Reading a designed interface: a minibinder on an anti-sigma factor antagonist

The target is an anti-sigma factor antagonist from a bacterium of the phylum Planctomycetota; the sequence used here may be a single domain of the full protein. Proteins of this family take part in bacterial gene regulation by binding anti-sigma factors, which hold sigma factors in check. The binder is a minibinder of 86 residues, built from short helices. Structures and binding effects alike were computed here, not measured at the bench.

Target sequence: MTNKVFRLERDGNVLIVIPQGDASGFRYHDVHQESNTTLQVLDDPSLVHVVVDFTSEQMLGSIIISVVIKVCRKVSGKGGKAVFCNASADMLEVLQTMNLTRMWTHYLSRSEAIAAVRAD

Starting binder sequence: NSFDLEDPAMRAFREFIEFILEQRLGIPVDEERLERIERAIRENPDLFENKPSSEEVRKFLRGIVGEDVSDGDEFEKVVKVLERLL

This is the structural model for those sequences.
């Protein structure tokens, strides 16, 4: 499956969500369709946790960040863990300024993030 | 083709703004604040069509927060975040 806004990968019970900066489209019409798809994937009970991997951050916009918040809230509301990883210094400053990293911890690597959500 | 306030993507954007108000600025989101958010979106459609200027972002945010946040470092930090994300 070739999503233009969010790439989804799976590692066991962890969904890895990779926002693509390529959309340049804070107004890209596919955002809400891919948002719905991502949220529906989390209806699968075998997916418990989420890691949002900012490896591909370029021109991430507020609508994309809003979907990230929604995904993280859905996982937290189901009793799972949500975390971030691989944010650039600039993106990490944005996440910190919005206080998102107080709610969802940021790790320097994907492997650390996956280990952290499984550490129970 | 304009920003529909009932659109799921626009609802996600409103939730992002609500998050900033509550979690970053300490402003409770009551019905008055929700109305200000909706009004600011309707009155500033160009924010979502093109990369906005700092002045456009300040106008947008000021319409939402009113006088509850004075001009200064905290207001400008949020303006900078919105500029980065819009």
């Amino acid at each position: 499956m070739t999503n233009k806004v969010f790439r989804l990968e799976r590692d066991g019970n962890v969904l890895i969500v990779i926002p693509q900066g390529d959309a340049s489209g804070f107004r890209y019409h596919d955002v809400h369709q891919e948002s719905n798809t991502t949220l529906q994937v989390l209806d699968d009970p075998s997916l418990v946790h989420v890691v949002v991997d900012f490896t591909s951050e370029q021109m991430l916009g507020s609508i994309i960040i809003s979907v990230v918040i929604k995904v993280c809230r859905k996982v937290s509301g189901k009793g799972g863990k949500a975390v971030f990883c691989n944010a650039s210094a600039d993106m990490l400053e944005v996440l910190q300024t919005m206080n998102l990293t107080r709610m969802w911890t940021h790790y320097l690597s994907r492997s650390e993030a996956i280990a952290a959500v499984r550490a129970d | 083709n304009s920003f529909d306030l009932e659109d799921p993507a626009m609802r996600a954007f409103r939730e992002f703004i609500e998050f900033i108000l509550e979690q970053r600025l300490g402003i409770p989101v009551d019905e008055e604040r929700l109305e200000r958010i909706e009004r600011a979106i309707r009155e500033n459609p160009d924010l979502f069509e093109n990369k906005p200027s700092s002045e456009e972002v300040r106008k947008f945010l000021r319409g939402i927060v009113g006088e509850d946040v004075s001009d200064g470092d905290e207001f400008e930090k949020v303006v900078k975040v919105l500029e980065r994300l819009l």

The site on the target was formed mostly by helices. One stretch ran from Ser62 to Arg73 and offered Ile63, Ile65 and Ile69 alongside the charged Lys70 and Arg73. A second ran from Asp90 to Met98, with acidic residues at one end and Thr97 and Met98 at the other. Asn99, Leu100, Met103 and Trp104 followed, and Tyr28 sat at an edge. It was a mixed surface, greasy in the middle and charged around it.

The starting binder met this surface with its first and last helices. On helix 1, Phe13 and Phe16 lay against target Ser62, and Phe16 also reached Ile65 and Met98. Phe19 was buried among Arg73, Met98, Leu100 and Met103. Arg24 hydrogen-bonded to the backbone of Thr97, while the backbones of Ala12 and Gln23 bonded to Ser66 and Asn99. On helix 5, Val81 covered Thr97 and Met98, Arg84 formed a salt bridge with Asp90, and Leu85 sat against Gly61, Ser62, Ile65 and Val94. This design was the first reference; each candidate below was compared with the reference standing at the time.

The first candidate carried E74L. Glu74 lay on helix 5 of the binder and had no steady contact with the target. The model left affinity for the target as it was, so the reference stayed the same. Leu74 made no steady contact either, which probably explains the result: a change from charged to greasy matters little to an interface it does not reach.

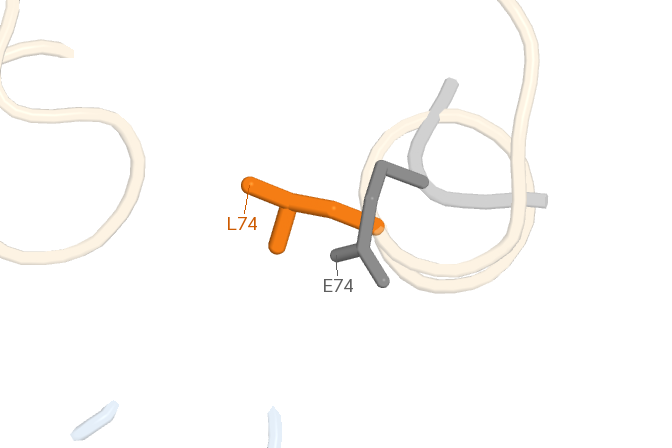
Close-up of E74L, with the old side chain in gray and the new one in orange; target residues are shown in blue where close enough, and none is here. Throughout, dashed lines are the polar contacts of just the one model drawn; the text follows the consensus of the predictions, so the two can differ.

The next candidate combined D7N + A9Q. Asp7, in the loop before helix 1, had no steady target contact, and Ala9, at the start of that helix, only grazed target Ile63. With both mutations, the binder was predicted to hold on to the target more tightly than the reference did, and the pair was carried forward. Asn7 still touched nothing steadily, but Gln9 lay against Phe26 and its side chain hydrogen-bonded to the backbone of Tyr28. A longer, polar side chain plausibly supplied what alanine could not, although the two mutations were not tested apart.

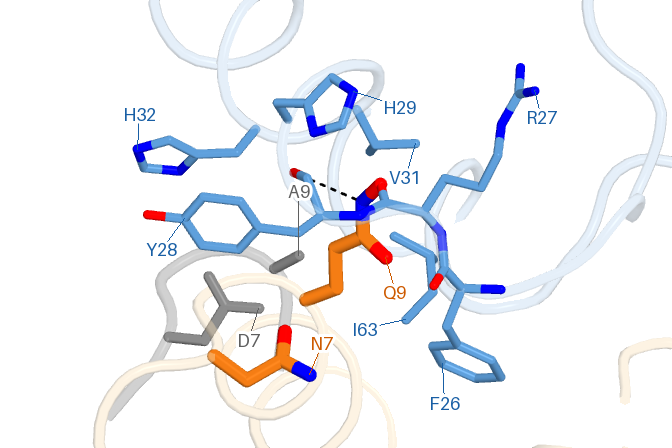
Close-up of A9Q + D7N, with target residues Phe26, Arg27, Tyr28, His29, Val31, His32 and Ile63.

V78I came next. Val78, on helix 5, had no steady contact with the target. In the computed comparison this was an improvement on the reference, and Ile78 was kept. The contacts explain it poorly. The slightly larger Ile78 only brushed Thr97, and Arg24 gained packing on Asn99, yet Met10 and Phe13 lost their contact with Phe26, and the backbone of Gln23 lost its hydrogen bond to Asn99.

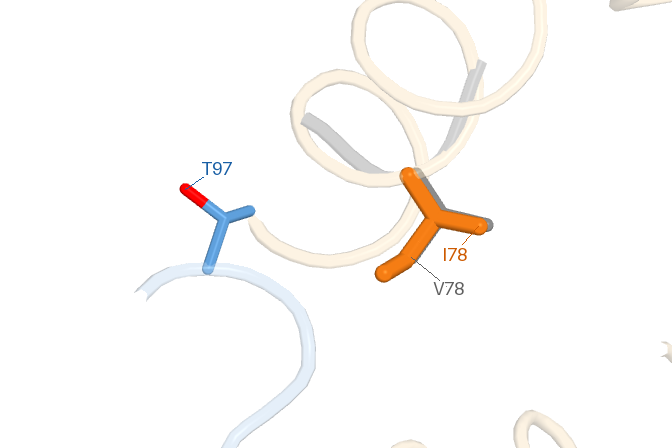
Close-up of V78I, with target residue Thr97.

Q9R + L86V followed. In the reference, Gln9 rested on target Ile63, and Leu86, near the binder's C-terminus, had slight contact with Ser62. The predicted consequence was strongly weakened binding, and neither mutation was kept. Arg9 still sat on Ile63, and Asn7 and Pro8 both picked up Tyr28, but Val86 lost its touch on Ser62 and Arg84 lost its salt bridge with Asp90. The lost charge pair may have contributed; which mutation did the harm cannot be told from this pair.

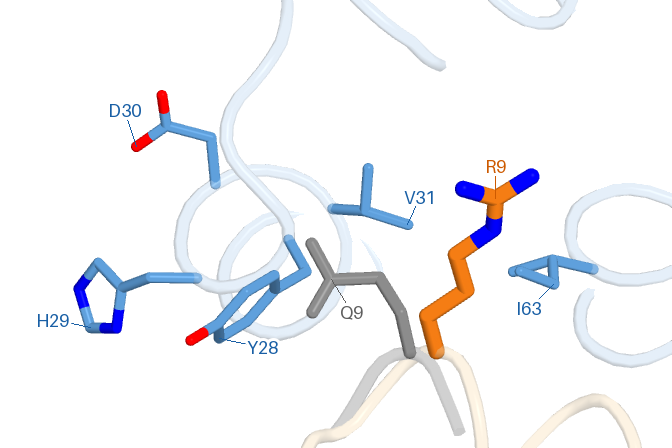
Close-up of Q9R, with target residues Tyr28, His29, Asp30, Val31 and Ile63.

Another candidate placed Q9R beside a different partner, R84K. Gln9 again lay on Ile63, while Arg84 on helix 5 was salt-bridged to both Asp90 and Glu93 of the target. The model said that this pair weakened the interface, so the reference stood. Arg9 covered Tyr28 and Ile63, and Leu85 gained packing on Gly61, but Lys84 made only light contact with Met59, Glu93 and Val94. Loss of the salt bridges is a reasonable suspect, though the effect of Q9R was not separated from it.

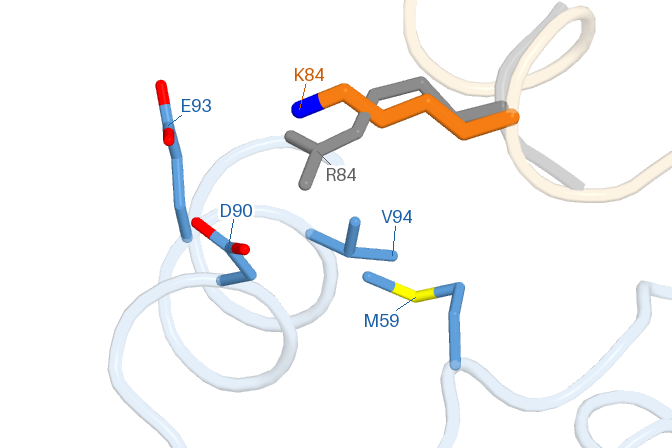
Close-up of R84K, with target residues Met59, Asp90, Glu93 and Val94.

The mutation Q23E was then tried alone. Gln23, toward the end of helix 1, had no more than light contact with target Arg73 and Asn99. It was predicted to improve affinity for the target, and Glu23 joined the reference. The new side chain formed a salt bridge with Arg73, and both Gln9 and Phe48 gained packing on Phe26. The likely reason is charge: an acid facing an arginine can pair with it in a way that a neutral glutamine cannot.

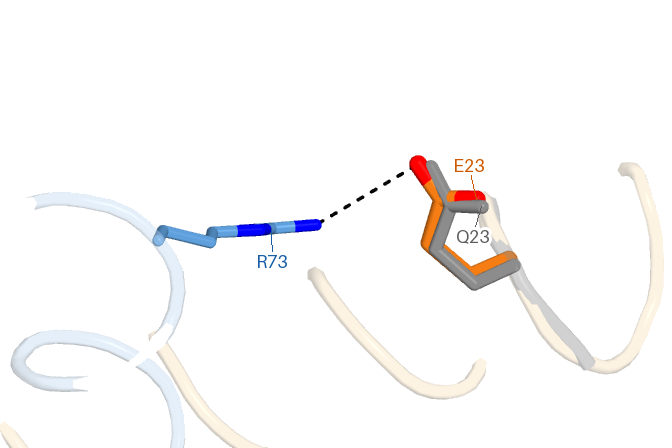
Close-up of Q23E, with target residue Arg73.

F16V + R84K was the next pair. Phe16, in the middle of helix 1, was packed on target Ser62, Ile65 and Met98, and Arg84 held its salt bridges with Asp90 and Glu93. After these mutations, the modelled binder held on more tightly than the reference did, and both were carried forward. Val16 kept all of Phe16's partners, and Lys84 kept the bridge to Glu93 but not the one to Asp90. Nearby, Ala12 gained packing on Ser62 while its backbone lost the bond to Ser66; Phe19 reached Trp104; Pro8 moved from His32 to Tyr28; and Gln9 left Phe26. A smaller side chain at position 16 may have let the helix settle closer, but the pair does not show which mutation helped.

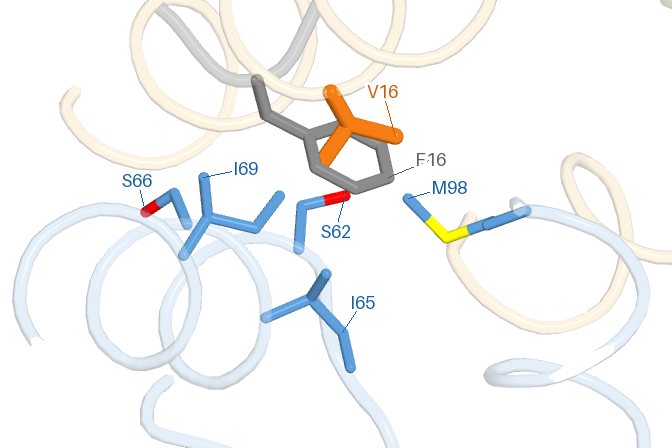
Close-up of F16V, with target residues Ser62, Ile65, Ser66, Ile69 and Met98.

K77R was tested on its own. Lys77, on helix 5, just brushed target Thr97. The computed result was no real change from the reference, and Lys77 stayed. Arg77 did form a hydrogen bond to Thr97, but both residues are long and positively charged, and one added bond to a neutral threonine apparently counted for little.

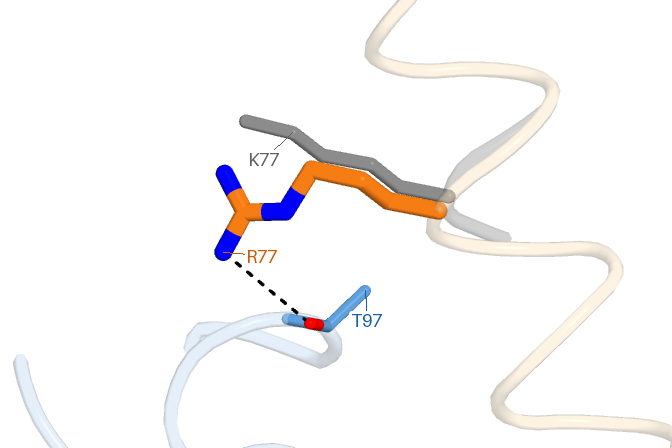
Close-up of K77R, with target residue Thr97.

S54L changed a residue on helix 4, away from the interface, where Ser54 had no steady contact with the target. Binding was predicted to be preserved, and the reference was unchanged. Leu54 found no steady partner on the target either, so the swap from polar to greasy probably had nothing there to act on.

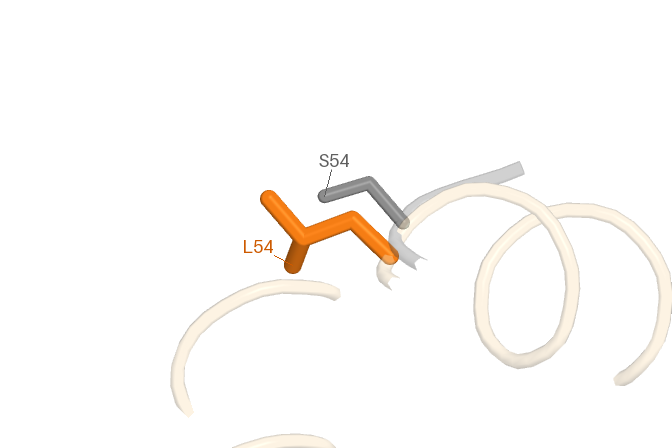
Close-up of S54L, with no target residue close enough to be drawn.

Q9P + I20L altered two positions on helix 1. Gln9 had light contact with target Ser62 and Ile63, and Ile20 was packed on Met98. The model said the pair weakened the interface, and it was dropped. Leu20 still packed on Met98, as expected for a greasy residue of the same size, while Pro9 kept only a faint touch on Ile63. Proline has no polar side chain to offer, which may be part of the reason, but the visible losses were small and the mutations were not separated.

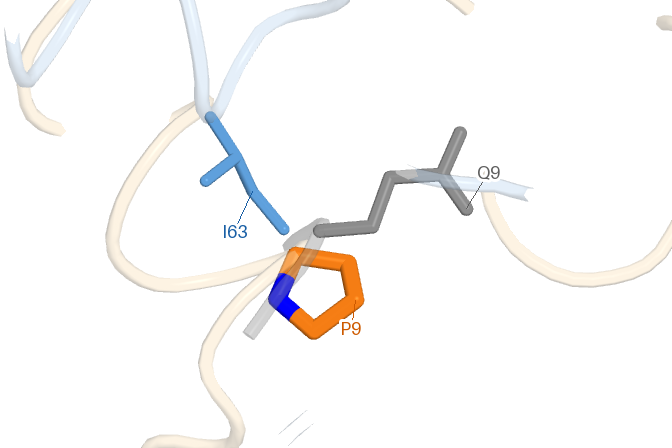
Close-up of Q9P, with target residue Ile63.

F19L went to the most buried part of helix 1. Phe19 was packed among target Ile69, Arg73, Met98, Leu100, Met103 and Trp104. Affinity was predicted to weaken by a large margin, and Phe19 was kept. Leu19 held on to Ile69 and Leu100 only. Around it, Glu23 lost its salt bridge with Arg73, and Arg24 and Val81 both lost their packing on Met98. Leucine is greasy but smaller and not aromatic, so it probably could not fill the space that phenylalanine had occupied.

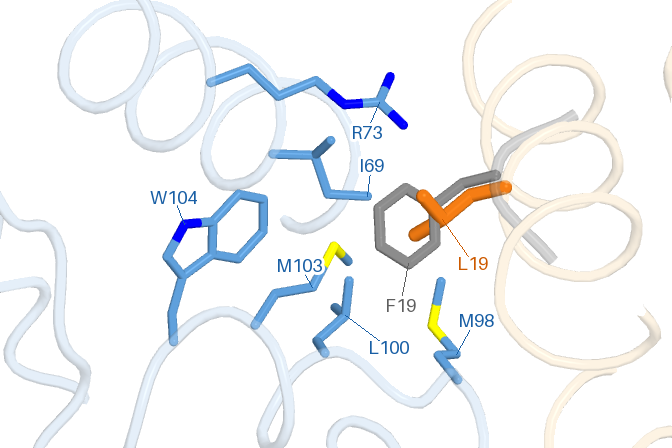
Close-up of F19L, with target residues Ile69, Arg73, Met98, Leu100, Met103 and Trp104.

I41M was placed on helix 2, where Ile41 had no steady contact with the target. The modelled binder held on about as tightly as the reference did, so nothing was carried forward. Met41 touched nothing on the target, and the one difference, Asn7 coming to rest on Tyr28, did not shift the outcome. One greasy residue had replaced another away from the interface.

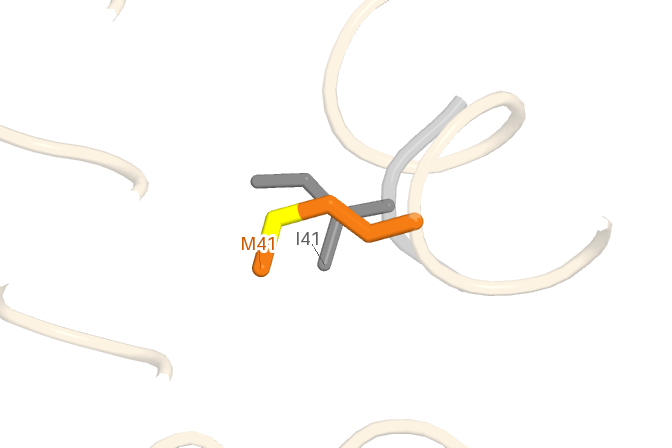
Close-up of I41M, with no target residue close enough to be drawn.

F13D + K77I joined a mutation on helix 1 to one on helix 5. Phe13 was packed on target Ser62, and Lys77 brushed Thr97. By prediction this was a regression from the reference, and both were left out. Asp13 hydrogen-bonded to Ser62 and Ile77 packed on Thr97; Gln9 also gained a hydrogen bond to Ser62 and packing on Ile63, while Arg24 lost its packing on Met98. The new contacts evidently did not make up the difference. Giving up the greasy bulk of phenylalanine may be the cause, but K77I cannot be ruled out.

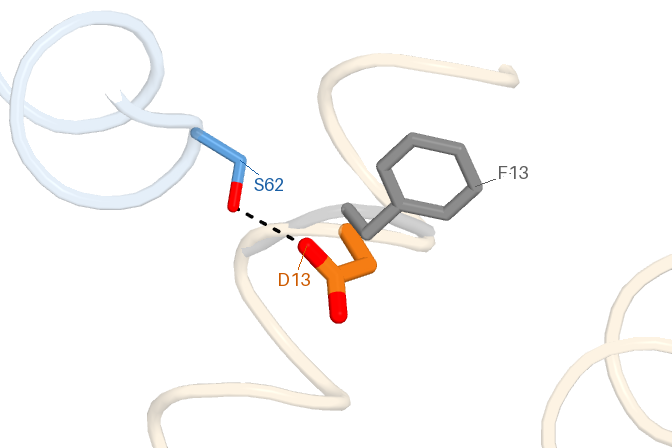
Close-up of F13D, with target residue Ser62.

E15F + K77R came next. Glu15, on helix 1, formed a salt bridge with target Lys70, and Lys77 had its usual light contact with Thr97. The predicted consequence was preserved binding, and the reference remained. Phe15 packed on Ser66, Ile69 and Lys70, while Arg77 bridged to Glu93 and hydrogen-bonded to Thr97. Against that, Val16 lost Ile65, Phe19 lost Trp104 and Glu23 lost Met103. Gains and losses may simply have balanced.

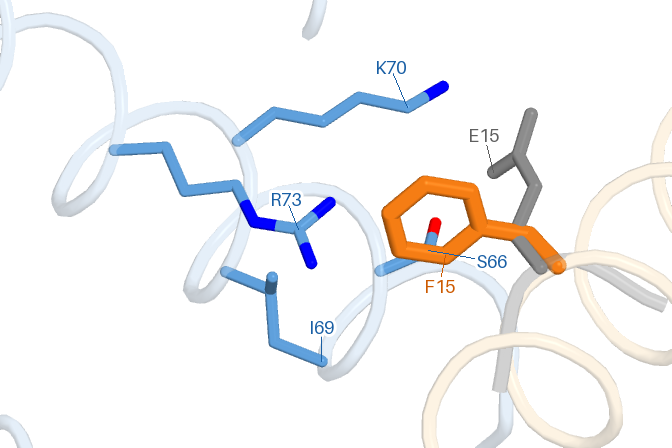
Close-up of E15F, with target residues Ser66, Ile69, Lys70 and Arg73.

R24E reversed a charge near the end of helix 1. Arg24's side chain hydrogen-bonded to the backbone of target Thr97 and packed on Met98 and Asn99. The model said this mutation weakened the interface severely, and Arg24 was retained. Glu24 had only faint contact with those same residues, and Phe19 lost its packing on Trp104. The shorter, negatively charged side chain was probably a poor substitute for arginine's long reach.

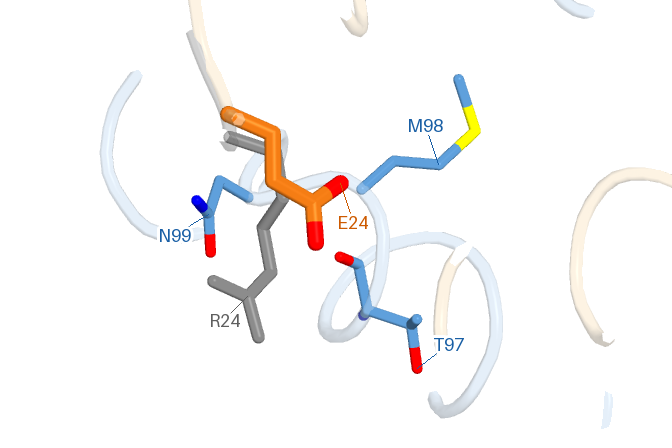
Close-up of R24E, with target residues Thr97, Met98 and Asn99.

D68Q + K77R paired a loop residue with helix 5. Asp68 had no steady contact with the target, and Lys77 brushed Thr97. The pair was predicted to leave affinity as it was, and neither mutation was adopted. Gln68 remained out of contact and Arg77 touched Thr97 as lightly as lysine had. The backbone of Leu85 gained a hydrogen bond to Ser62, without visible benefit.

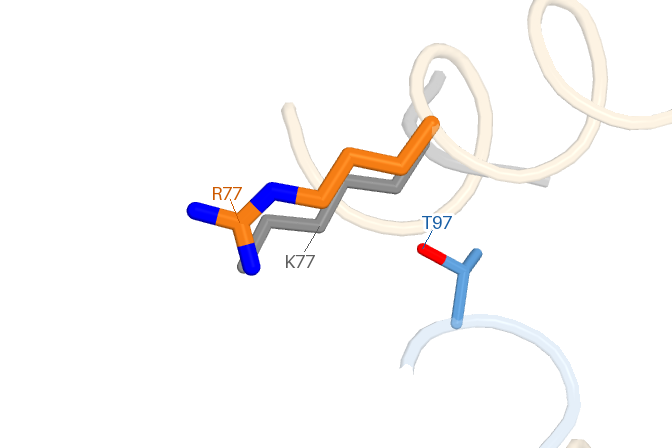
Close-up of K77R, with target residue Thr97.

The best design overall was therefore the reference that took in F16V + R84K, on top of D7N + A9Q, V78I and Q23E. It was predicted to bind far better than the starting design, with a confidently modelled interface.

Final binder sequence: NSFDLENPQMRAFREVIEFILEERLGIPVDEERLERIERAIRENPDLFENKPSSEEVRKFLRGIVGEDVSDGDEFEKIVKVLEKLL

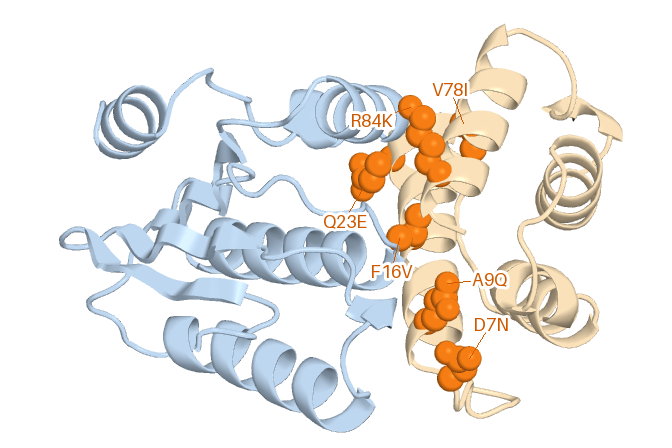
The whole final complex, with the target in pale blue, the binder in pale orange and the side chains that differ from the start as orange spheres.

What does this target want from a binder? The predictions favor a first helix that carries most of the interface. Its clearest demand is a large aromatic residue at position 19, set among Ile69, Arg73, Met98, Leu100, Met103 and Trp104; leucine there was costly on its own. Position 24 calls for arginine, which bonds to the backbone of Thr97, and a negative charge there should be avoided. Position 23 favors glutamate, paired with target Arg73.

Other lessons carry more doubt, because mutations came together. Valine at position 16 and lysine at position 84 did well as a pair, the lysine facing Glu93, yet the same lysine did poorly beside Q9R. Glutamine at position 9 appeared in a favored pair, whereas arginine and proline appeared only in disfavored ones. Phenylalanine at position 13 looks safer than aspartate. At position 15, a salt bridge to Lys70 and a phenylalanine packed around it seemed interchangeable, at least alongside K77R.

On the last helix, Val81 and Leu85 supply greasy contact that was never directly tested, and position 77 accepts lysine or arginine equally. Mutations at positions 41, 54 and 74, away from the target, changed nothing noticeable. The predictions thus favor spending effort where side chains meet the target: keep the greasy center filled, and match each charge at the rim with its opposite.